# Side-chain requirements of a minibinder against a Salinisphaera phosphatase

The target is a low molecular weight protein-tyrosine-phosphatase from an unclassified Salinisphaera. The site poses a problem of mixed chemistry: aliphatic and aromatic side chains lie beside charged residues and exposed backbone, so a binder must cover nonpolar surface while accommodating the polar groups around it. Every structure and binding outcome described here is computed, not measured.

Target sequence: MRLILIKRVSTVCTGNICRSPLAEAILRKALPECEVTSAGVGALVGYPAEDHAQAIASENGLDIMTHRARQVTAAWAAEQDLILTMDAGHNEWFFRHAPQIRGRIFLLGHWQNTTEVPDPYGHDRAAFEKAFAQISAFSADWISRIRVMNG

Starting binder sequence: QTKKEKIKKLIKKAIKLLRKLVKNPSEELFKEAKEIIEELKKLVKDDDDDDDDDFRFYLIFIVRKYEQFKKR

The predicted pose of the binder on its target:
Amino acid sequence: MRLILIKRVSTVCTGNICRSPLAEAILRKALPECEVTSAGVGALVGYPAEDHAQAIASENGLDIMTHRARQVTAAWAAEQDLILTMDAGHNEWFFRHAPQIRGRIFLLGHWQNTTEVPDPYGHDRAAFEKAFAQISAFSADWISRIRVMNG
Amino acid sequence: QTKKEKIKKLIKKAIKLLRKLVKNPSEELFKEAKEIIEELKKLVKDDDDDDDDDFRFYLIFIVRKYEQFKKR
Repeated sequence: MRLILIKRVSTVCTGNICRSPLAEAILRKALPECEVTSAGVGALVGYPAEDHAQAIASENGLDIMTHRARQVTAAWAAEQDLILTMDAGHNEWFFRHAPQIRGRIFLLGHWQNTTEVPDPYGHDRAAFEKAFAQISAFSADWISRIRVMNG
Repeated sequence: QTKKEKIKKLIKKAIKLLRKLVKNPSEELFKEAKEIIEELKKLVKDDDDDDDDDFRFYLIFIVRKYEQFKKR
């Protein structure tokens, strides 16, 4: 039986409809042995992924049609081995509400000079394409490192 | 440079020991893993050197998994 040291990987943004579902889909596809999920610190609970996010995901072989936004809770956060966030505001939520797990919290863009993924909500498709490109590049850095740990 | 290669080898060894601990927990394996973790902590500096950032990531997860196994 193979050991998975980093089993539960989660992505977090604010609403859980624009950024974190895209990151979730990318990570899930690349890391089939992991349990990949997503949530929001101010989630639009029950909403599907934003239309631009769904369109871009579909065009890139990712399916987020069944995604429904869910709210981050301290109990859920405590179960995650690694939590990947989009900006410093998301990290601050965890530092305030679940400080015991701060060592599991990293920006998705950590390996790229700690770069944030701006919120594309309310903007045009080009903003979502830019966010998707960033998310894809940042996720690749994490995929390689998670694979080193999980062997 | 030589230091970085030593750290990489110790990280790989620590991961291998954690896998053994899942299968066959023993005081001997815990002691060996602890010794490697303590050596890694001494070698991995607390400064802002970007080259050490990958090593800090791996060390954090190794330590966390070790502590989880030890509590059981």

The 72-residue binder meets the target through its first and third helices. All mutations are in the binder, and each trial is compared with the parent sequence, meaning the best design up to that point.

## 1. Binder positions 19 and 60

With arginine 19 to methionine and isoleucine 60 to tyrosine, the complex is predicted to bind less tightly than that of the parent sequence. In the parent, Arg19 of helix 1 rests against target Leu3 and hydrogen-bonds to the backbone of target Asn150, while Ile60 of helix 3 grazes target Gly103. Methionine cannot donate that bond, and tyrosine adds bulk. The variant cannot be placed reliably, and either mutation could be responsible.

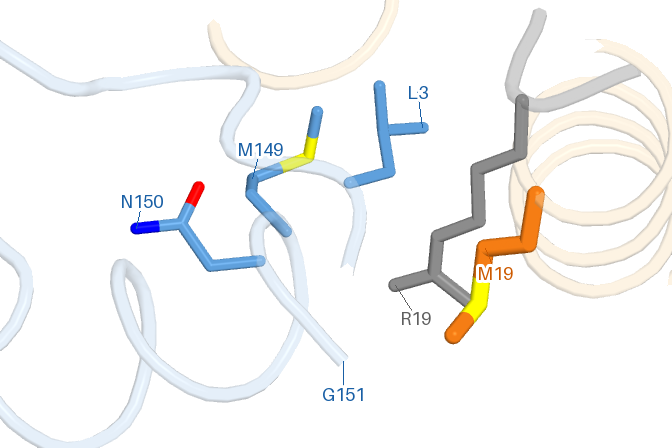
Arginine 19 to methionine near target Leu3, Met149, Asn150 and Gly151, with the old side chain gray, the new one orange and target residues blue. Dashes in these pictures mark polar contacts in a single prediction; the text goes by what most predictions agree on, which may be fewer bonds.

## 2. Binder positions 57 and 62

The variant carrying phenylalanine 57 to isoleucine and isoleucine 62 to leucine has a lower predicted affinity than the parent sequence. Both sites are in helix 3. Phe57 lies against an aromatic cluster of target Phe106, Trp111 and Trp142, whereas Ile62 only brushes target Met149. Losing the ring is the likelier cause, but the mutations are not separated and the variant's binding mode is uncertain.

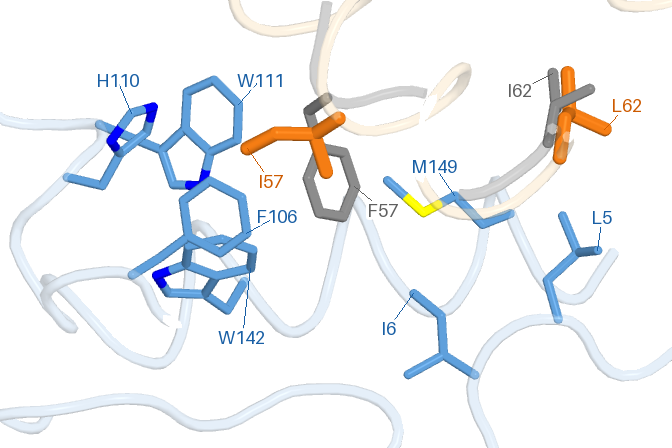
Phenylalanine 57 to isoleucine and isoleucine 62 to leucine, with target Phe106, Trp111, Trp142 and Met149.

## 3. Binder position 57

Predicted binding by the phenylalanine 57 to valine variant trails that of the parent sequence. No dependable arrangement of the complex emerges. Valine is nonpolar but short, and probably cannot span the target's aromatic cluster as phenylalanine does.

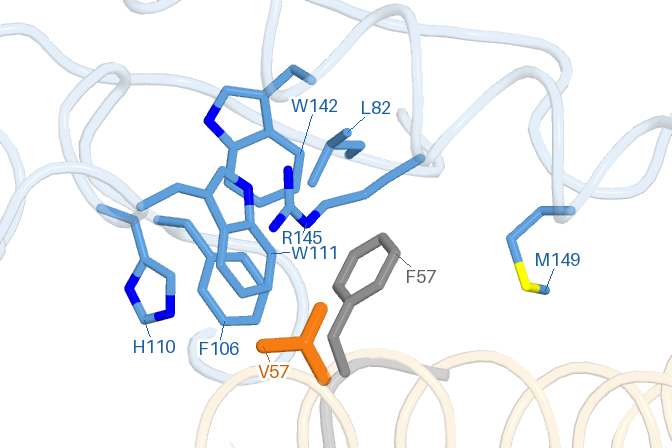
Phenylalanine 57 to valine beside target Phe106, Trp111 and Trp142.

## 4. Binder position 57

In comparison to the parent sequence, the binder carrying phenylalanine 57 to glutamine shows a large loss of computed affinity. Its placement is again unresolved. Glutamine removes the ring and offers a polar amide to the target's aromatic cluster, where shedding water would presumably bring little in return.

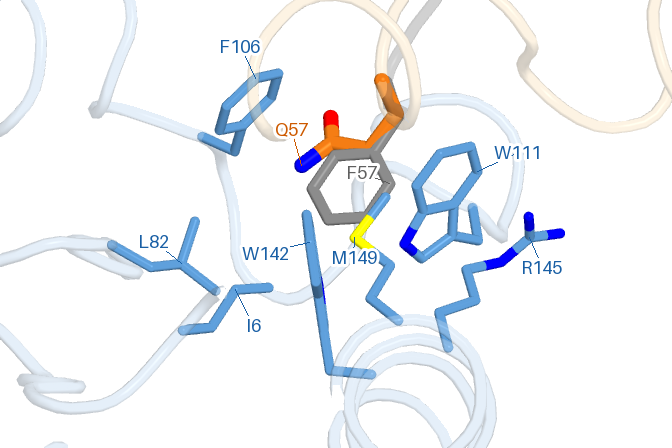
Phenylalanine 57 to glutamine, with target Phe106, Trp111, Trp142 and Arg145.

## 5. Binder positions 21 and 64

With leucine 21 to isoleucine and arginine 64 to isoleucine, the modelled grip on the target is about as tight as before. Position 21, in helix 1, makes no lasting target contact in either form. Arg64, in helix 3, forms a salt bridge and a backbone hydrogen bond with target Asp81, but also lies against the like-charged target Arg104. Ile64 exchanges these for contact with target Gly103, and binder Asp53 loses its hydrogen bond to target His110. Relief of repulsion may offset the lost bonds. Neither mutation is kept.

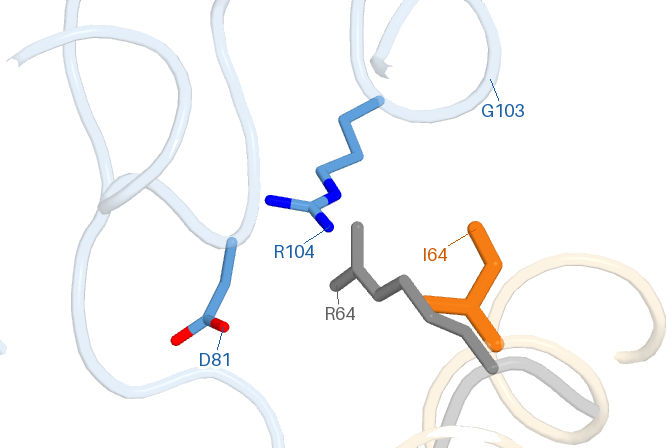
Arginine 64 to isoleucine near target Asp81, Gly103 and Arg104.

## 6. Binder position 61

The phenylalanine 61 to leucine variant is predicted to bind less tightly than the parent sequence. Phe61, in helix 3, touches target Ile6, Asp81, Leu82 and Met149. Leucine preserves the nonpolar character, so its branched shape may fit poorly, although the complex is too uncertain to confirm this.

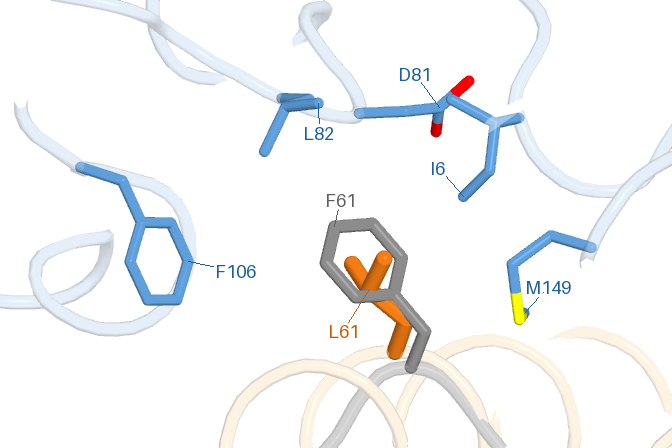
Phenylalanine 61 to leucine among target Ile6, Asp81, Leu82 and Met149.

## 7. Binder positions 22 and 57

The variant carrying valine 22 to methionine and phenylalanine 57 to tryptophan has a higher predicted affinity than the parent sequence. In helix 1, Val22 touches only target Leu3, whereas Met22 extends along Leu3, Ile4 and Leu5. Trp57 retains the target's aromatic cluster and also reaches its Ile6, Arg145 and Met149. Elsewhere, binder Ile15 gains contact with target Val148, and binder Arg19 approaches the like-charged target Arg2. Both larger side chains plausibly bury more nonpolar surface, but neither can be credited alone. This variant becomes the parent sequence.

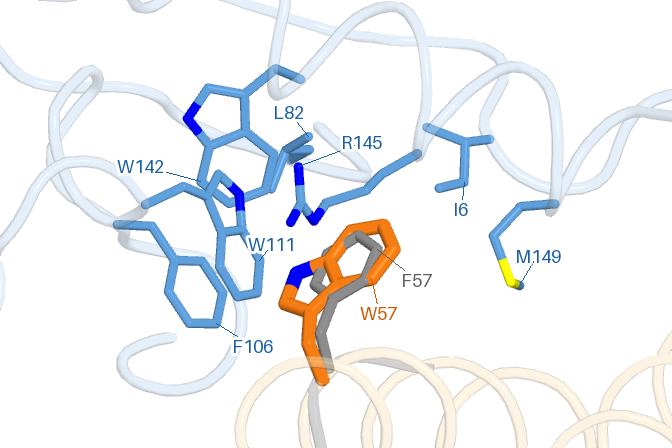
Phenylalanine 57 to tryptophan, with target Ile6, Phe106, Trp111, Trp142, Arg145 and Met149.

## 8. Binder positions 53 and 57

Predicted binding by the variant with aspartate 53 to tryptophan and tryptophan 57 to glutamine falls far behind that of the parent sequence. The mutations remove the helix 3 carboxylate that hydrogen-bonds to target His110 and the ring that meets the aromatic cluster, and no reliable complex is obtained. The result echoes trial 4, so glutamine may suffice to explain it, leaving the effect of Trp53 unknown.

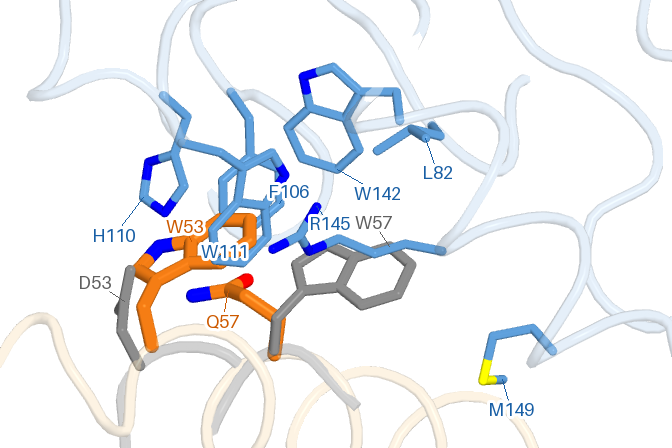
Tryptophan 57 to glutamine and aspartate 53 to tryptophan, laid onto the earlier design's pose near target Phe106, His110, Trp111 and Trp142.

## 9. Binder position 22

In comparison to the parent sequence, the binder carrying methionine 22 to lysine shows a loss of predicted affinity. Lys22 still touches target Leu3 and hydrogen-bonds to the backbone of Ile4, but gives up methionine's packing against Ile4 and Leu5. Binder Lys23 also comes to rest on target Leu3. The new contacts apparently do not repay the loss of nonpolar coverage. Met22 stays.

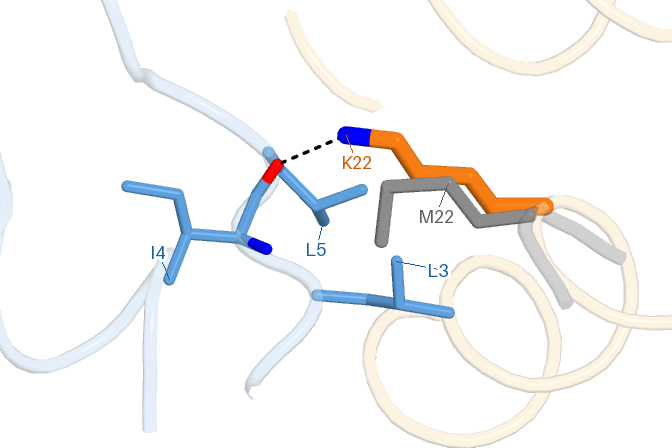
Methionine 22 to lysine along target Leu3, Ile4 and Leu5.

## 10. Binder position 60

With isoleucine 60 to glutamine, the computed grip on the target is tighter than before. Where isoleucine only skims target Gly103, the glutamine amide hydrogen-bonds to its backbone. Binder Phe61 also trades target Leu82 for Met149. Glycine leaves its backbone accessible, which probably suits a slim, flexible hydrogen-bonding partner. Gln60 joins the parent sequence.

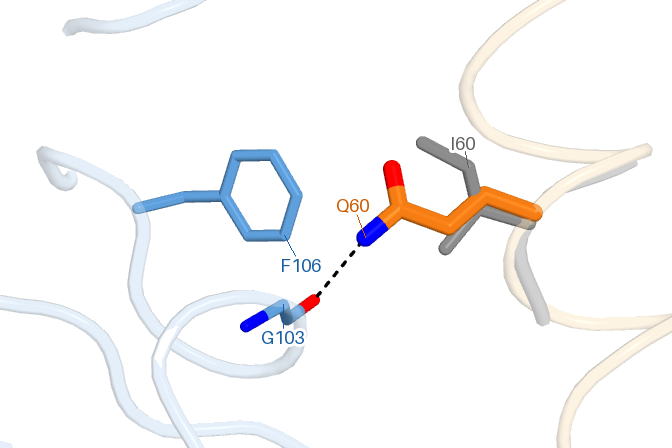
Isoleucine 60 to glutamine near target Gly103 and Phe106.

## 11. Binder position 64

The arginine 64 to glutamine variant is predicted to bind about as tightly as the parent sequence. Arginine hydrogen-bonds to the backbone of target Asp81 while pressing against the positive target Arg104. Glutamine instead touches target Gly103 and bonds to its backbone. As in trial 5, arginine's benefits and costs seem to balance. Arg64 is retained.

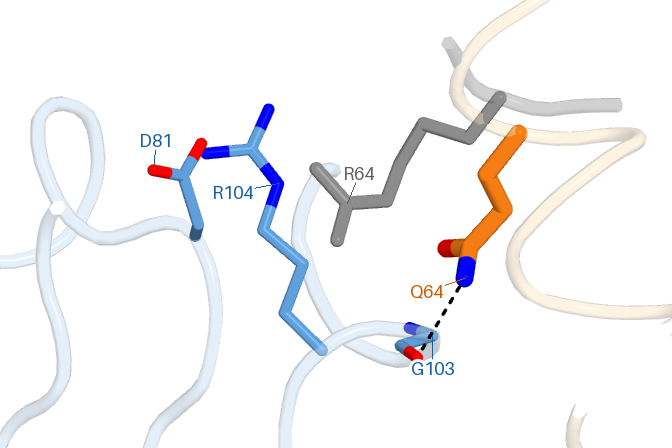
Arginine 64 to glutamine, with target Asp81, Gly103 and Arg104.

## 12. Binder position 62

The predicted affinity of the isoleucine 62 to leucine variant is essentially that of the parent sequence. Leucine meets target Met149 more fully, and binder Arg19 gains a hydrogen bond to the target Leu3 backbone, but binder Asp53 loses its bond to target His110. The mutation is not kept. Its neutrality here points toward position 57 as the cause in trial 2, although the parent differs.

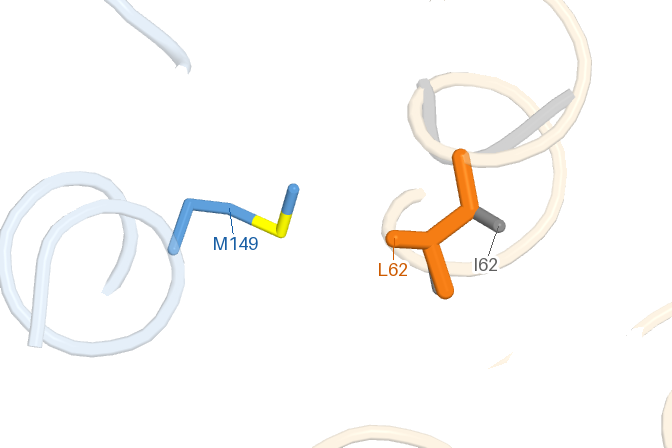
Isoleucine 62 to leucine beside target Met149.

## 13. Binder position 54

Modelled binding by the aspartate 54 to glutamate variant resembles that of the parent sequence. Either acid, on helix 3, lies against target Trp111 and forms a salt bridge with target Arg145. Glutamate adds some packing against that arginine, but the charge pair seems indifferent to the extra length. Asp54 remains.

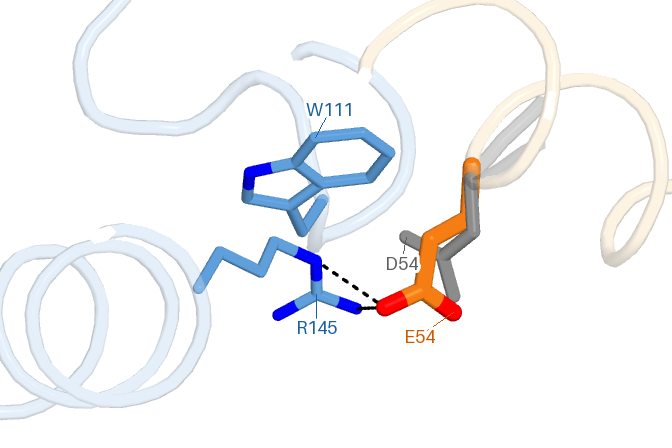
Aspartate 54 to glutamate, with target Trp111 and Arg145.

## 14. Binder position 61

In comparison to the parent sequence, the binder carrying phenylalanine 61 to methionine shows a gain in predicted affinity. Phe61 touches target Ile6, Asp81 and Met149, whereas Met61 keeps only Met149, so its own contacts do not explain the gain. Binder Arg64, however, recovers its salt bridge with target Asp81. An unbranched, flexible chain may accommodate its neighbors better than phenylalanine or leucine, though leucine was tried in an earlier parent. Met61 is carried forward.

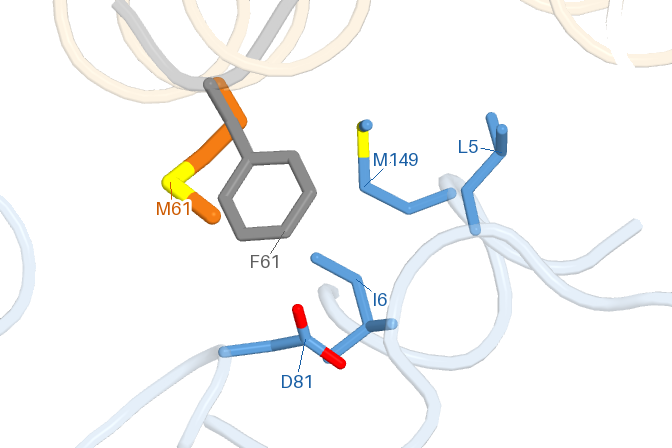
Phenylalanine 61 to methionine near target Leu5, Ile6, Asp81 and Met149.

## 15. Binder position 23

With lysine 23 to arginine, the expected grip on the target is no tighter or looser than before. Lys23, in helix 1, has no persistent target contact, and arginine merely brushes target Leu3. A charge-preserving exchange at the rim probably changes little. Lys23 is retained.

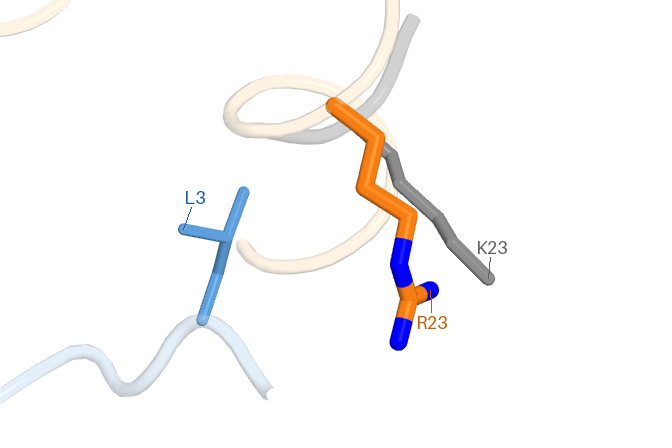
Lysine 23 to arginine beside target Leu3.

## 16. Binder positions 18 and 62

With leucine 18 to valine and isoleucine 62 to arginine, the complex is predicted to bind far less tightly than that of the parent sequence. Leu18, in helix 1, rests on target Leu5, and Ile62 lies at the edge of target Met149. Valine may fall short of its partner, while arginine brings charge to a nonpolar surface. The variant has no trustworthy placement, and the two effects cannot be separated. Neither mutation is kept.

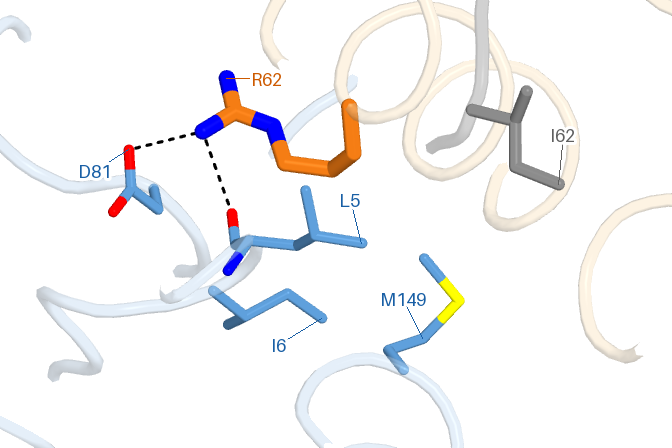
Isoleucine 62 to arginine, with target Leu5, Ile6, Asp81 and Met149.

## The final design and what the predictions favor

The best design is that of trial 14, carrying valine 22 to methionine, phenylalanine 57 to tryptophan, isoleucine 60 to glutamine and phenylalanine 61 to methionine. It is predicted to bind far better than the starting design, and its interface is modelled with confidence.

Final binder sequence: QTKKEKIKKLIKKAIKLLRKLMKNPSEELFKEAKEIIEELKKLVKDDDDDDDDDFRWYLQMIVRKYEQFKKR

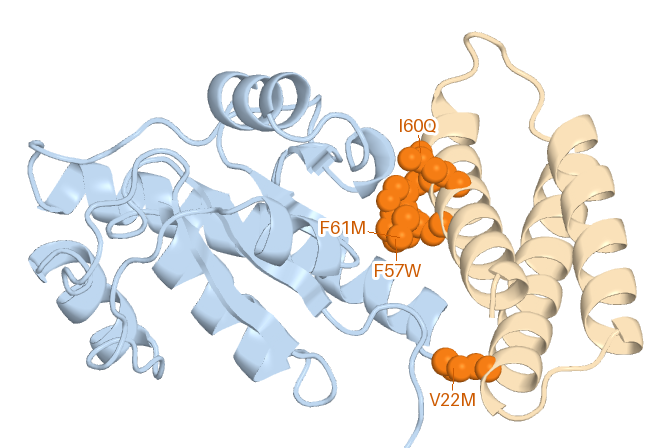
The whole final complex, with the target pale blue, the binder pale orange and side chains that differ from the start as orange spheres.

The predictions favor a large aromatic residue at binder position 57, against target Phe106, Trp111 and Trp142. They also favor methionine at 22 along target Leu3 to Leu5, glutamine at 60 for the target Gly103 backbone, and methionine at 61 against target Met149. Binder Ile15, Leu18, Tyr58 and Phe69 complete the nonpolar coverage of target Leu5, Val148 and Met149, though none is varied alone.

At the polar border, either acid serves at binder position 54 opposite target Arg145. Binder Lys65 pairs with target Asp81, Asp53 with target His110, and Arg19 with the target Asn150 backbone, but their individual importance is untested. Binder position 64, between opposite target charges, tolerates varied chemistry, and positions 21, 23 and 62 accept conservative exchanges.

The predictions disfavor aliphatic or polar residues at 57, especially glutamine, as well as lysine at 22 and leucine at 61. Methionine at 19 with tyrosine at 60, and valine at 18 with arginine at 62, are disfavored as pairs.